# Nanobody mutants against a Rikenellaceae pyrophosphokinase

The target was 2-amino-4-hydroxy-6-hydroxymethyldihydropteridine pyrophosphokinase from Rikenellaceae.

Target sequence: MRVALLTGSNAPDRETILQRTAALLVERIGRLVAHSAICTSSAWGFRSERDFANQALLLETELEPEQVLDEALAVEQIVGRDREAESRERELTGERYASRVVDVDIILCEDRVISTPRLRVPHPLMHEREFVLRPLCEIMAAERHPLLGRTIEELYNALKTNAQKI

Starting nanobody (VHH), numbered sequentially along the chain: QVQLQESGGGLVQAGGSLRLSCAASRSLSSFFLMNWYRQPPGMQRELVATIFSDGSTYYADSVKGRFTISRDRARNTVYLQMNSLKPEDTGVYYCNAITDSGGTLTIEEYWGQGTQVTVSS

Here is the predicted structure of the unmutated complex.
């Protein structure tokens, strides 16, 4: 089964964090089929020097979707635990990093429609977020959304057009 | 928070029609999408129909051409018109609404209590 994942971080070392997260996801979930570039965007209303970064990953897996969720949560915990230890050490020296580390979201599991207490696929917000659609266009632009019937590229273009029209 | 209240379920003979309603306690414009789900006896809950904020619709193959999802924004109500009902359409029908929790990928999800639809042969 092919699964599309989105990773995100706003930490100072976000690119290194996303690279490590991708390596852990491949090790634990399945073979890398495609990946986007790491895409950065400024957070609205922030005065921080740090931007959000996102990356889309397409993996081939033998896991069931809820098992993919278990592994994604485990990877978040691993990366978050290491980051927390670093922040605690910096705090002792009078410096402090941002507390948020990495999110791993399941976006698509081929054409499956999943609605369990733990898992929603297609992700219900994917078509409303540029930071999801833009990296997905790099790896699966021609693939169709199982519910909307439109391609990822069509959804991305529609989102940009609606934002301009107000 | 948000309350969803379904109505319009009941017993109907095969070939008949029912119209389900889902009244929301706040404006429908505050949701990214709304769904009808059903749970047949002894089976998993399954998606029946979706209406997106832009008015686009989705239907499961098993109901396409027979069911119509629609909305009345003035009454904050979503409808499911069910025509040409079959015994296989028997189940508990749930209204579901999705919003975000602050502009991220974290969703907030609301469910109604469900309404029974029974289609006799």
């Amino acid at each position: 089964m092919r699964v599309a994942l989105l990773t995100g971080s706003n930490a100072p070392d976000r690119e290194t964090i996303l690279q490590r997260t991708a390596a852990l996801l491949v090790e634990r979930i399945g073979r890398l089929v495609a990946h986007s570039a790491i895409c950065t965007s400024s957070a609205w209303g922030f005065r921080s020097e740090r931007d959000f970064a996102n990356q889309a990953l397409l993996l081939e897996t033998e896991l069931e979707p809820e098992q993919v969720l278990d592994e994604a949560l485990a990877v978040e915990q691993i990366v978050g635990r290491d980051r927390e230890a670093e922040s605690r050490e910096r705090e002792l020296t009078g410096e402090r990093y941002a507390s948020r580390v990495v999110d791993v979201d399941i976006i698509l599991c081929e054409d499956r429609v999943i609605s369990t207490p733990r898992l929603r696929v297609p992700h219900p917000l994917m078509h409303e977020r540029e930071f999801v659609l833009r990296p997905l266009c790099e790896i699966m632009a021609a693939e169709r959304h199982p519910l909307l019937g439109r391609t990822i590229e069509e959804l991305y273009n529609a989102l940009k057009t609606n934002a301009q029209k107000i | 928070q948000v309350q969803l209240q379904e109505s319009g379920g009941g017993l109907v003979q095969a070939g008949g029609s029912l119209r389900l309603s889902c009244a929301a306690s706040r404006s429908l414009s505050s949701f990214f999408l709304m769904n009808w789900y059903r749970q047949p006896p002894g089976m998993q809950r399954e998606l029946v129909a979706t209406i997106f904020s832009d008015g686009s619709t989705y239907y499961a193959d098993s109901v396409k051409g027979r069911f119509t999802i629609s909305r009345d924004r003035a009454r904050n109500t979503v409808y499911l018109q069910m025509n040409s009902l079959k015994p296989e359409d028997t189940g508990v029908y749930y209204c579901n609404a999705i919003t975000d929790s602050g502009g991220t990928l974290t969703i907030e999800e609301y469910w109604g209590q469900g309404t029974q639809v029974t289609v006799s042969s």

All structures and binding outcomes here were computed by a predictive model, not measured.

## CDR1, CDR2 and the middle of CDR3

L33→T + Y58→L was predicted to weaken binding greatly relative to the starting nanobody, the initial template. In CDR1, L33 had rested against target P124, and in CDR2, Y58 had lain against target L147. The mutant could not be placed reliably on the target. Both mutations may have removed useful nonpolar contact, but their effects could not be separated.

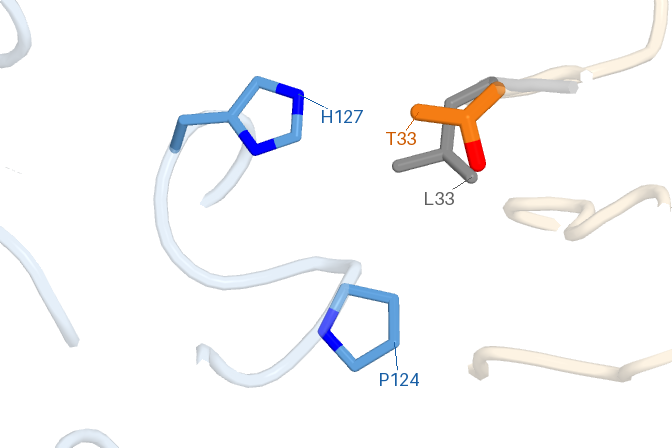
L33→T overlaid on the template's pose, with the old side chain in gray, the new one in orange, and target P124 and H127 in blue. Dashes in these pictures mark polar contacts in a single prediction; the text follows the consensus of the predictions, so the two can differ.

L105→Q, in CDR3, was strongly disfavored by the calculation. The leucine had nestled among target D105, H123, F131 and V132, with a backbone hydrogen bond to H123. Glutamine gave no dependable binding geometry, probably because a polar amide is a poor substitute for a hydrocarbon beside phenylalanine and valine.

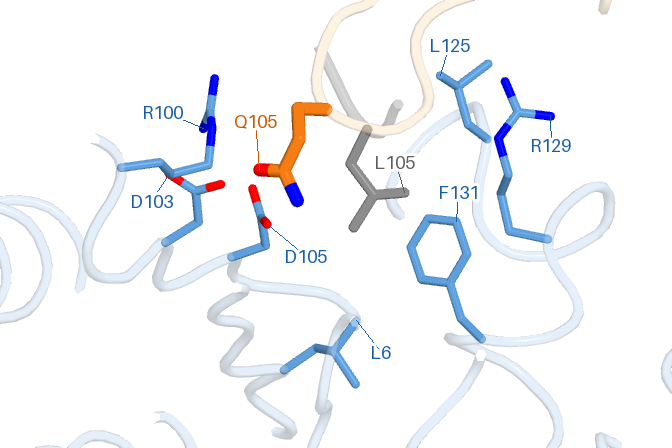
L105→Q overlaid on the template's pose, near target residues including D105, L125, R129 and F131.

L33→Q was predicted to strengthen binding and became the template. Where leucine had pressed against target P124, glutamine only grazed P124 and H127, and binder S56 lost its hydrogen bond to target R150. These contacts did not explain the gain, though they suggested that position 33 did not need a hydrophobic side chain.

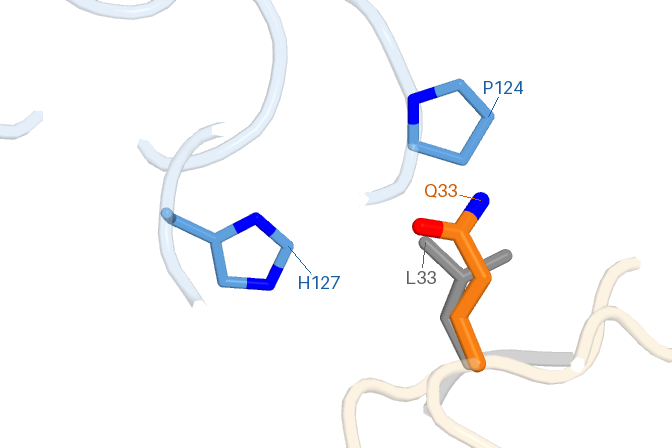
L33→Q beside target P124 and H127.

T57→I + L105→V was expected to be a much weaker binder. In CDR2, T57 had only brushed target L147, whereas L105 had filled the site by target F131 and V132. No trustworthy arrangement emerged for the mutant. The shorter, β-branched valine may have failed to reach into that site, although a cost from I57 could not be excluded.

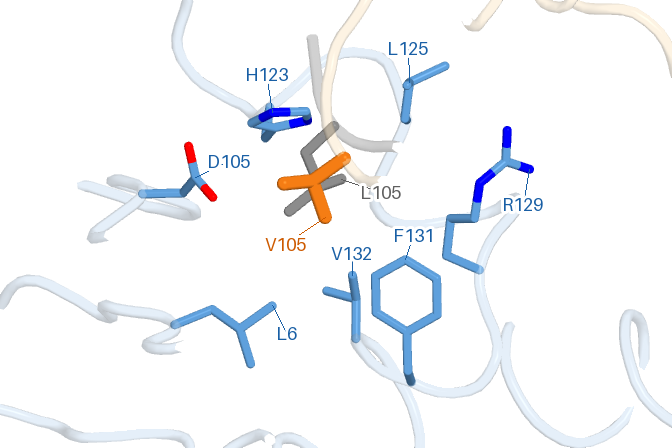
L105→V among target residues including D105, H123, F131 and V132.

## CDR1 and CDR3 along target R120 to R129

F32→S + G102→D was predicted to stabilize the complex, and both mutations joined Q33 in the template. F32 in CDR1 had leaned on target L125 and E128, while serine only skimmed these and P124. Position 102 in CDR3 had no steady target contact before or after. Binder I107 traded contact with target L125 for H123, binder S53 lost a hydrogen bond to target E128, and binder D100 came near that same like-charged glutamate. The contacts offered no clear reason for the gain, and neither mutation could be credited alone.

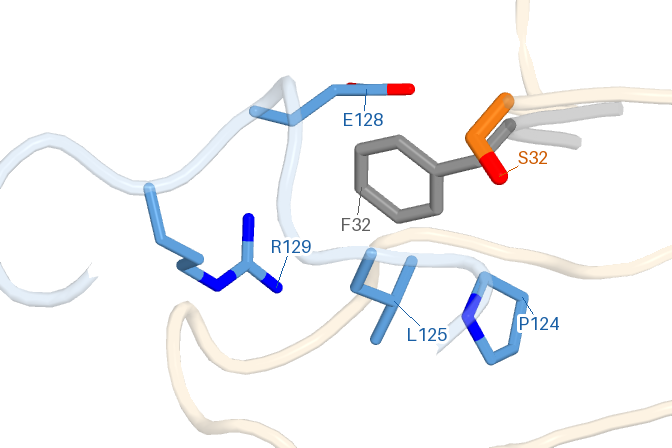
F32→S with target P124, L125, E128 and R129.

E108→D left predicted binding essentially unchanged and was not kept. Neither acid at this CDR3 position made a lasting contact with the target, so shortening the side chain while retaining its charge presumably mattered little.

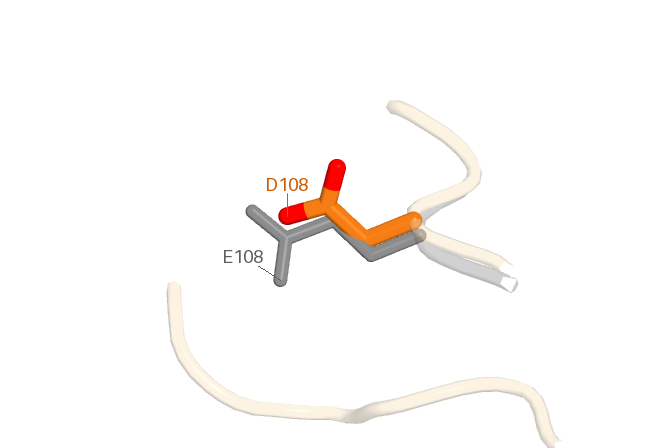
E108→D, with no target residue close enough to be drawn.

The calculation disfavored G103→L. This CDR3 glycine had formed a backbone hydrogen bond to target R129; leucine lost it and made only glancing contact with target F131. Glycine allows backbone angles that other residues resist, and the loop may have needed that freedom to meet the arginine.

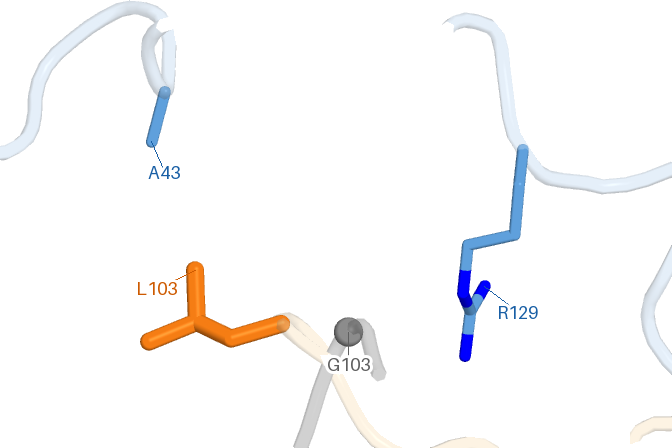
G103→L near target A43 and R129.

S32→E + E109→Y was predicted to destabilize the complex substantially. E32 settled against target L125 but brought its negative charge close to target E128. In CDR3, Y109 still lay against target R120, without the salt bridge that glutamate had made. Binder I107 also lost contact with R120, and binder D100 no longer sat near E128. Either the new repulsion or the missing salt bridge could have accounted for much of the loss.

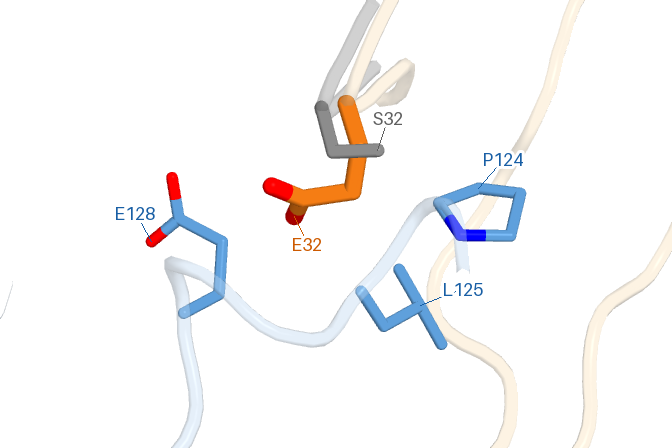
S32→E beside target P124, L125 and E128.

## CDR3 and its neighbors around target H123 and F131

I107→G was expected to make a far weaker binder. The isoleucine had fitted against target R120, H123 and P124, while glycine scarcely reached target L125. Removing the side chain probably left this surface uncovered and may also have loosened CDR3.

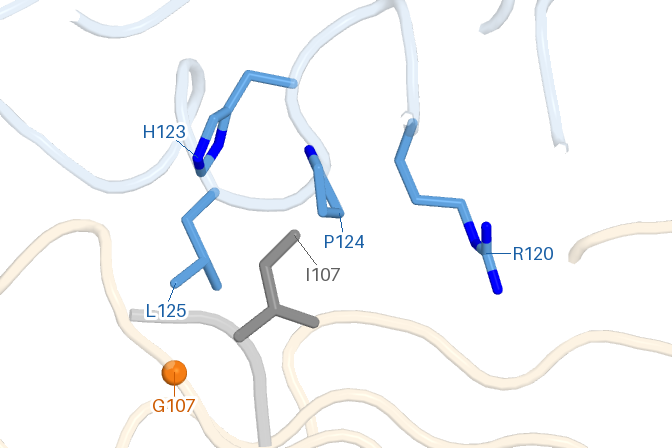
I107→G with target R120, H123, P124 and L125.

T104→E + L105→S was predicted to weaken binding sharply. E104 preserved the backbone hydrogen bond to target R129. S105 gave up the leucine's contacts with target D105, H123, F131 and V132, instead forming a hydrogen bond to target D103 and a backbone one to R129. Nearby contacts shifted too: binder G103 lost its bond to R129, binder I107 left target R120, and both I107 and binder D100 met target L125. The new polar bonds apparently could not replace the leucine's nonpolar fit, though E104 may have shared the blame.

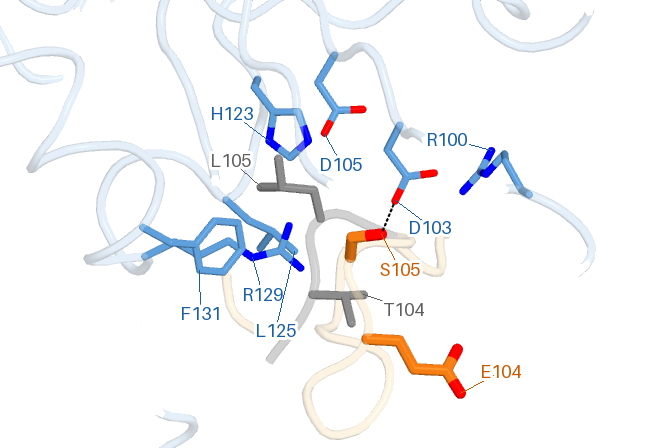
T104→E + L105→S among target residues including D103, D105, H123, R129 and F131.

Y58→F + L105→Y was heavily disfavored by the calculation. Y58 had contacted target L147, and L105 the site by target F131, but the mutant's position was too uncertain to assign new contacts. Phenylalanine retained the ring at 58, so the bulkier, more polar tyrosine at 105 seemed the likelier cause, although neither mutation was tested alone.

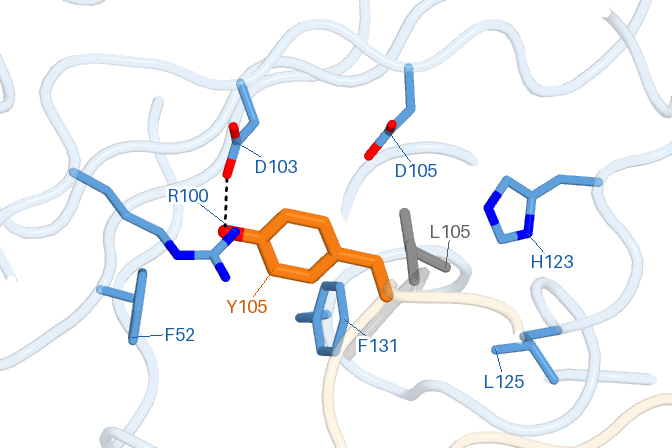
L105→Y among target residues including D103, D105, H123 and F131.

Y58→V + G103→L was predicted to destabilize the complex severely. The original residues had supplied contact with target L147 and a backbone bond to target R129, and the mutant found no convincing placement. Because G103→L alone had cost less on the same template, replacing the aromatic ring at 58 with a small valine probably added to the damage.

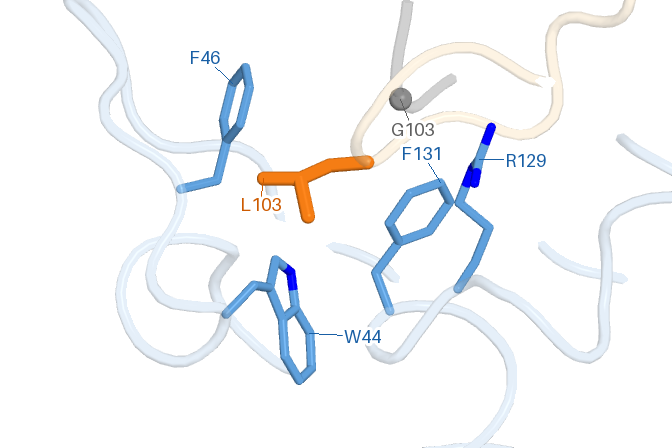
G103→L overlaid on the template's pose, near target W44, F46, R129 and F131.

## The charges at target R120 and E128

With E109→K, the nanobody was expected to be a much weaker binder. Glutamate had formed a salt bridge with target R120, and the lysine mutant had no well-defined bound position. Reversing the charge likely turned an attraction into a repulsion, in keeping with the earlier loss when E109→Y was one of a pair.

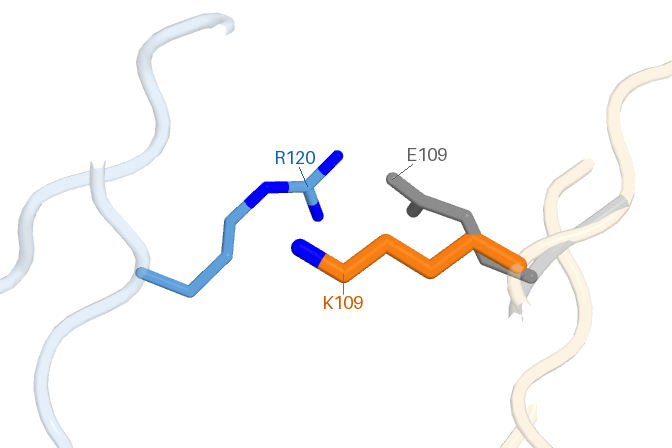
E109→K overlaid on the template's pose, beside target R120.

S32→L was neither favored nor disfavored by the calculation, so serine stayed. Leucine made firmer contact with target E128 than serine had, and binder D100 was no longer close to that like charge. Neither change brought a net benefit, suggesting that position 32 could accept a small polar or a medium aliphatic side chain.

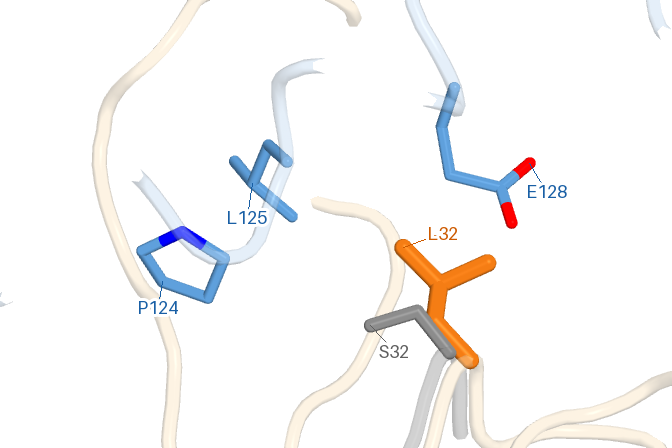
S32→L with target P124, L125 and E128.

## CDR2 at target H127, L147 and L148

F52→L + L105→V was predicted to weaken binding greatly. Binder F52 had lain across target H127, L147 and L148, and L105 had occupied the site by target F131. The mutant could not be positioned with any certainty. Shrinking both side chains plausibly loosened separate hydrophobic patches at once.

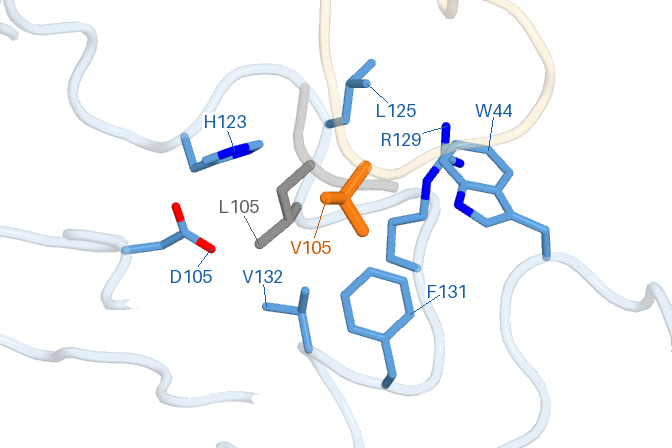
L105→V among target residues including W44, H123, F131 and V132.

The calculation strongly disfavored F52→L + S56→G. L52 kept contact with target H127 and L148 but lost L147, while position 56 only brushed L148 as either serine or glycine. The loss of the broad aromatic ring was the more evident explanation, although glycine could also have made CDR2 too flexible.

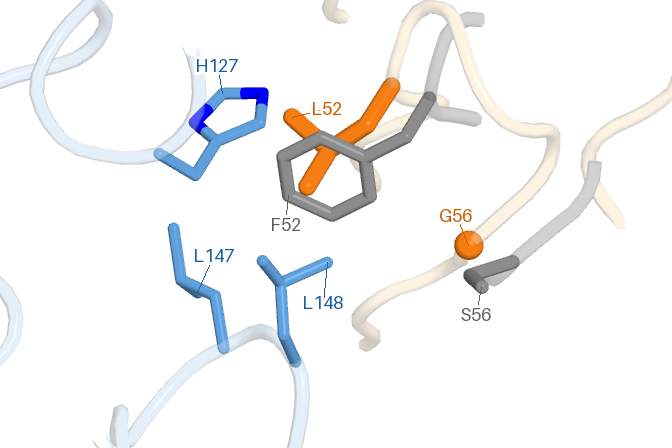
F52→L + S56→G with target H127, L147 and L148.

## The whole interface

The best design carried F32→S + L33→Q + G102→D. It was expected to be a much stronger binder than the starting nanobody, and its interface was predicted with confidence.

Best design: QVQLQESGGGLVQAGGSLRLSCAASRSLSSFSQMNWYRQPPGMQRELVATIFSDGSTYYADSVKGRFTISRDRARNTVYLQMNSLKPEDTGVYYCNAITDSDGTLTIEEYWGQGTQVTVSS

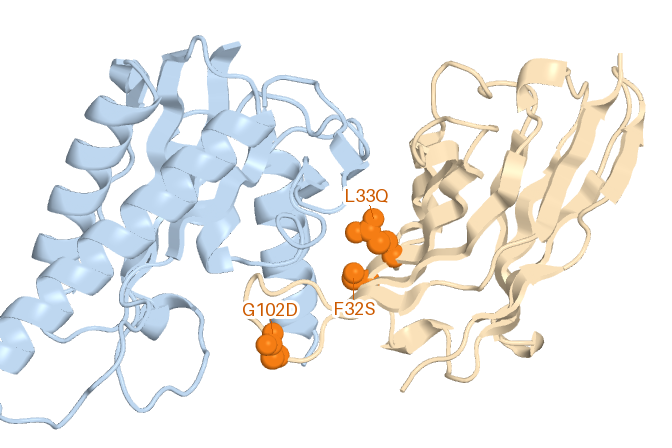
The whole final complex, with the target in pale blue, the binder in pale orange, and side chains that differ from the start as orange spheres.

The predictions favored a CDR3 with sizeable aliphatic side chains: L105 against target H123, F131 and V132, and I107 against target R120, H123 and P124. They also favored an acid at 109 opposite target R120, and glycine at 103 for backbone bonding to target R129. Single mutations supported each of these preferences.

Aromatic residues at binder 52 and 58, beside target L147, appeared to be preferred as well, though that evidence came only from paired mutations. Other modelled contacts persisted but were never tested: binder Y37 with target S115 and R120, binder I98 with target P124, and salt bridges from binder D54 and D100 to target R150 and R129, respectively.

Room for change lay at lightly engaged or noncontacting binder positions, namely 32, 33, 102 and 108, and the predicted gains came with polar residues at 32, 33 and 102. The calculations argued against replacing L105, stripping the side chain from 107, adding bulk at 103 or placing a positive charge at 109. Less certainly, they also argued against removing the CDR2 rings or putting an acid at 32 beside target E128.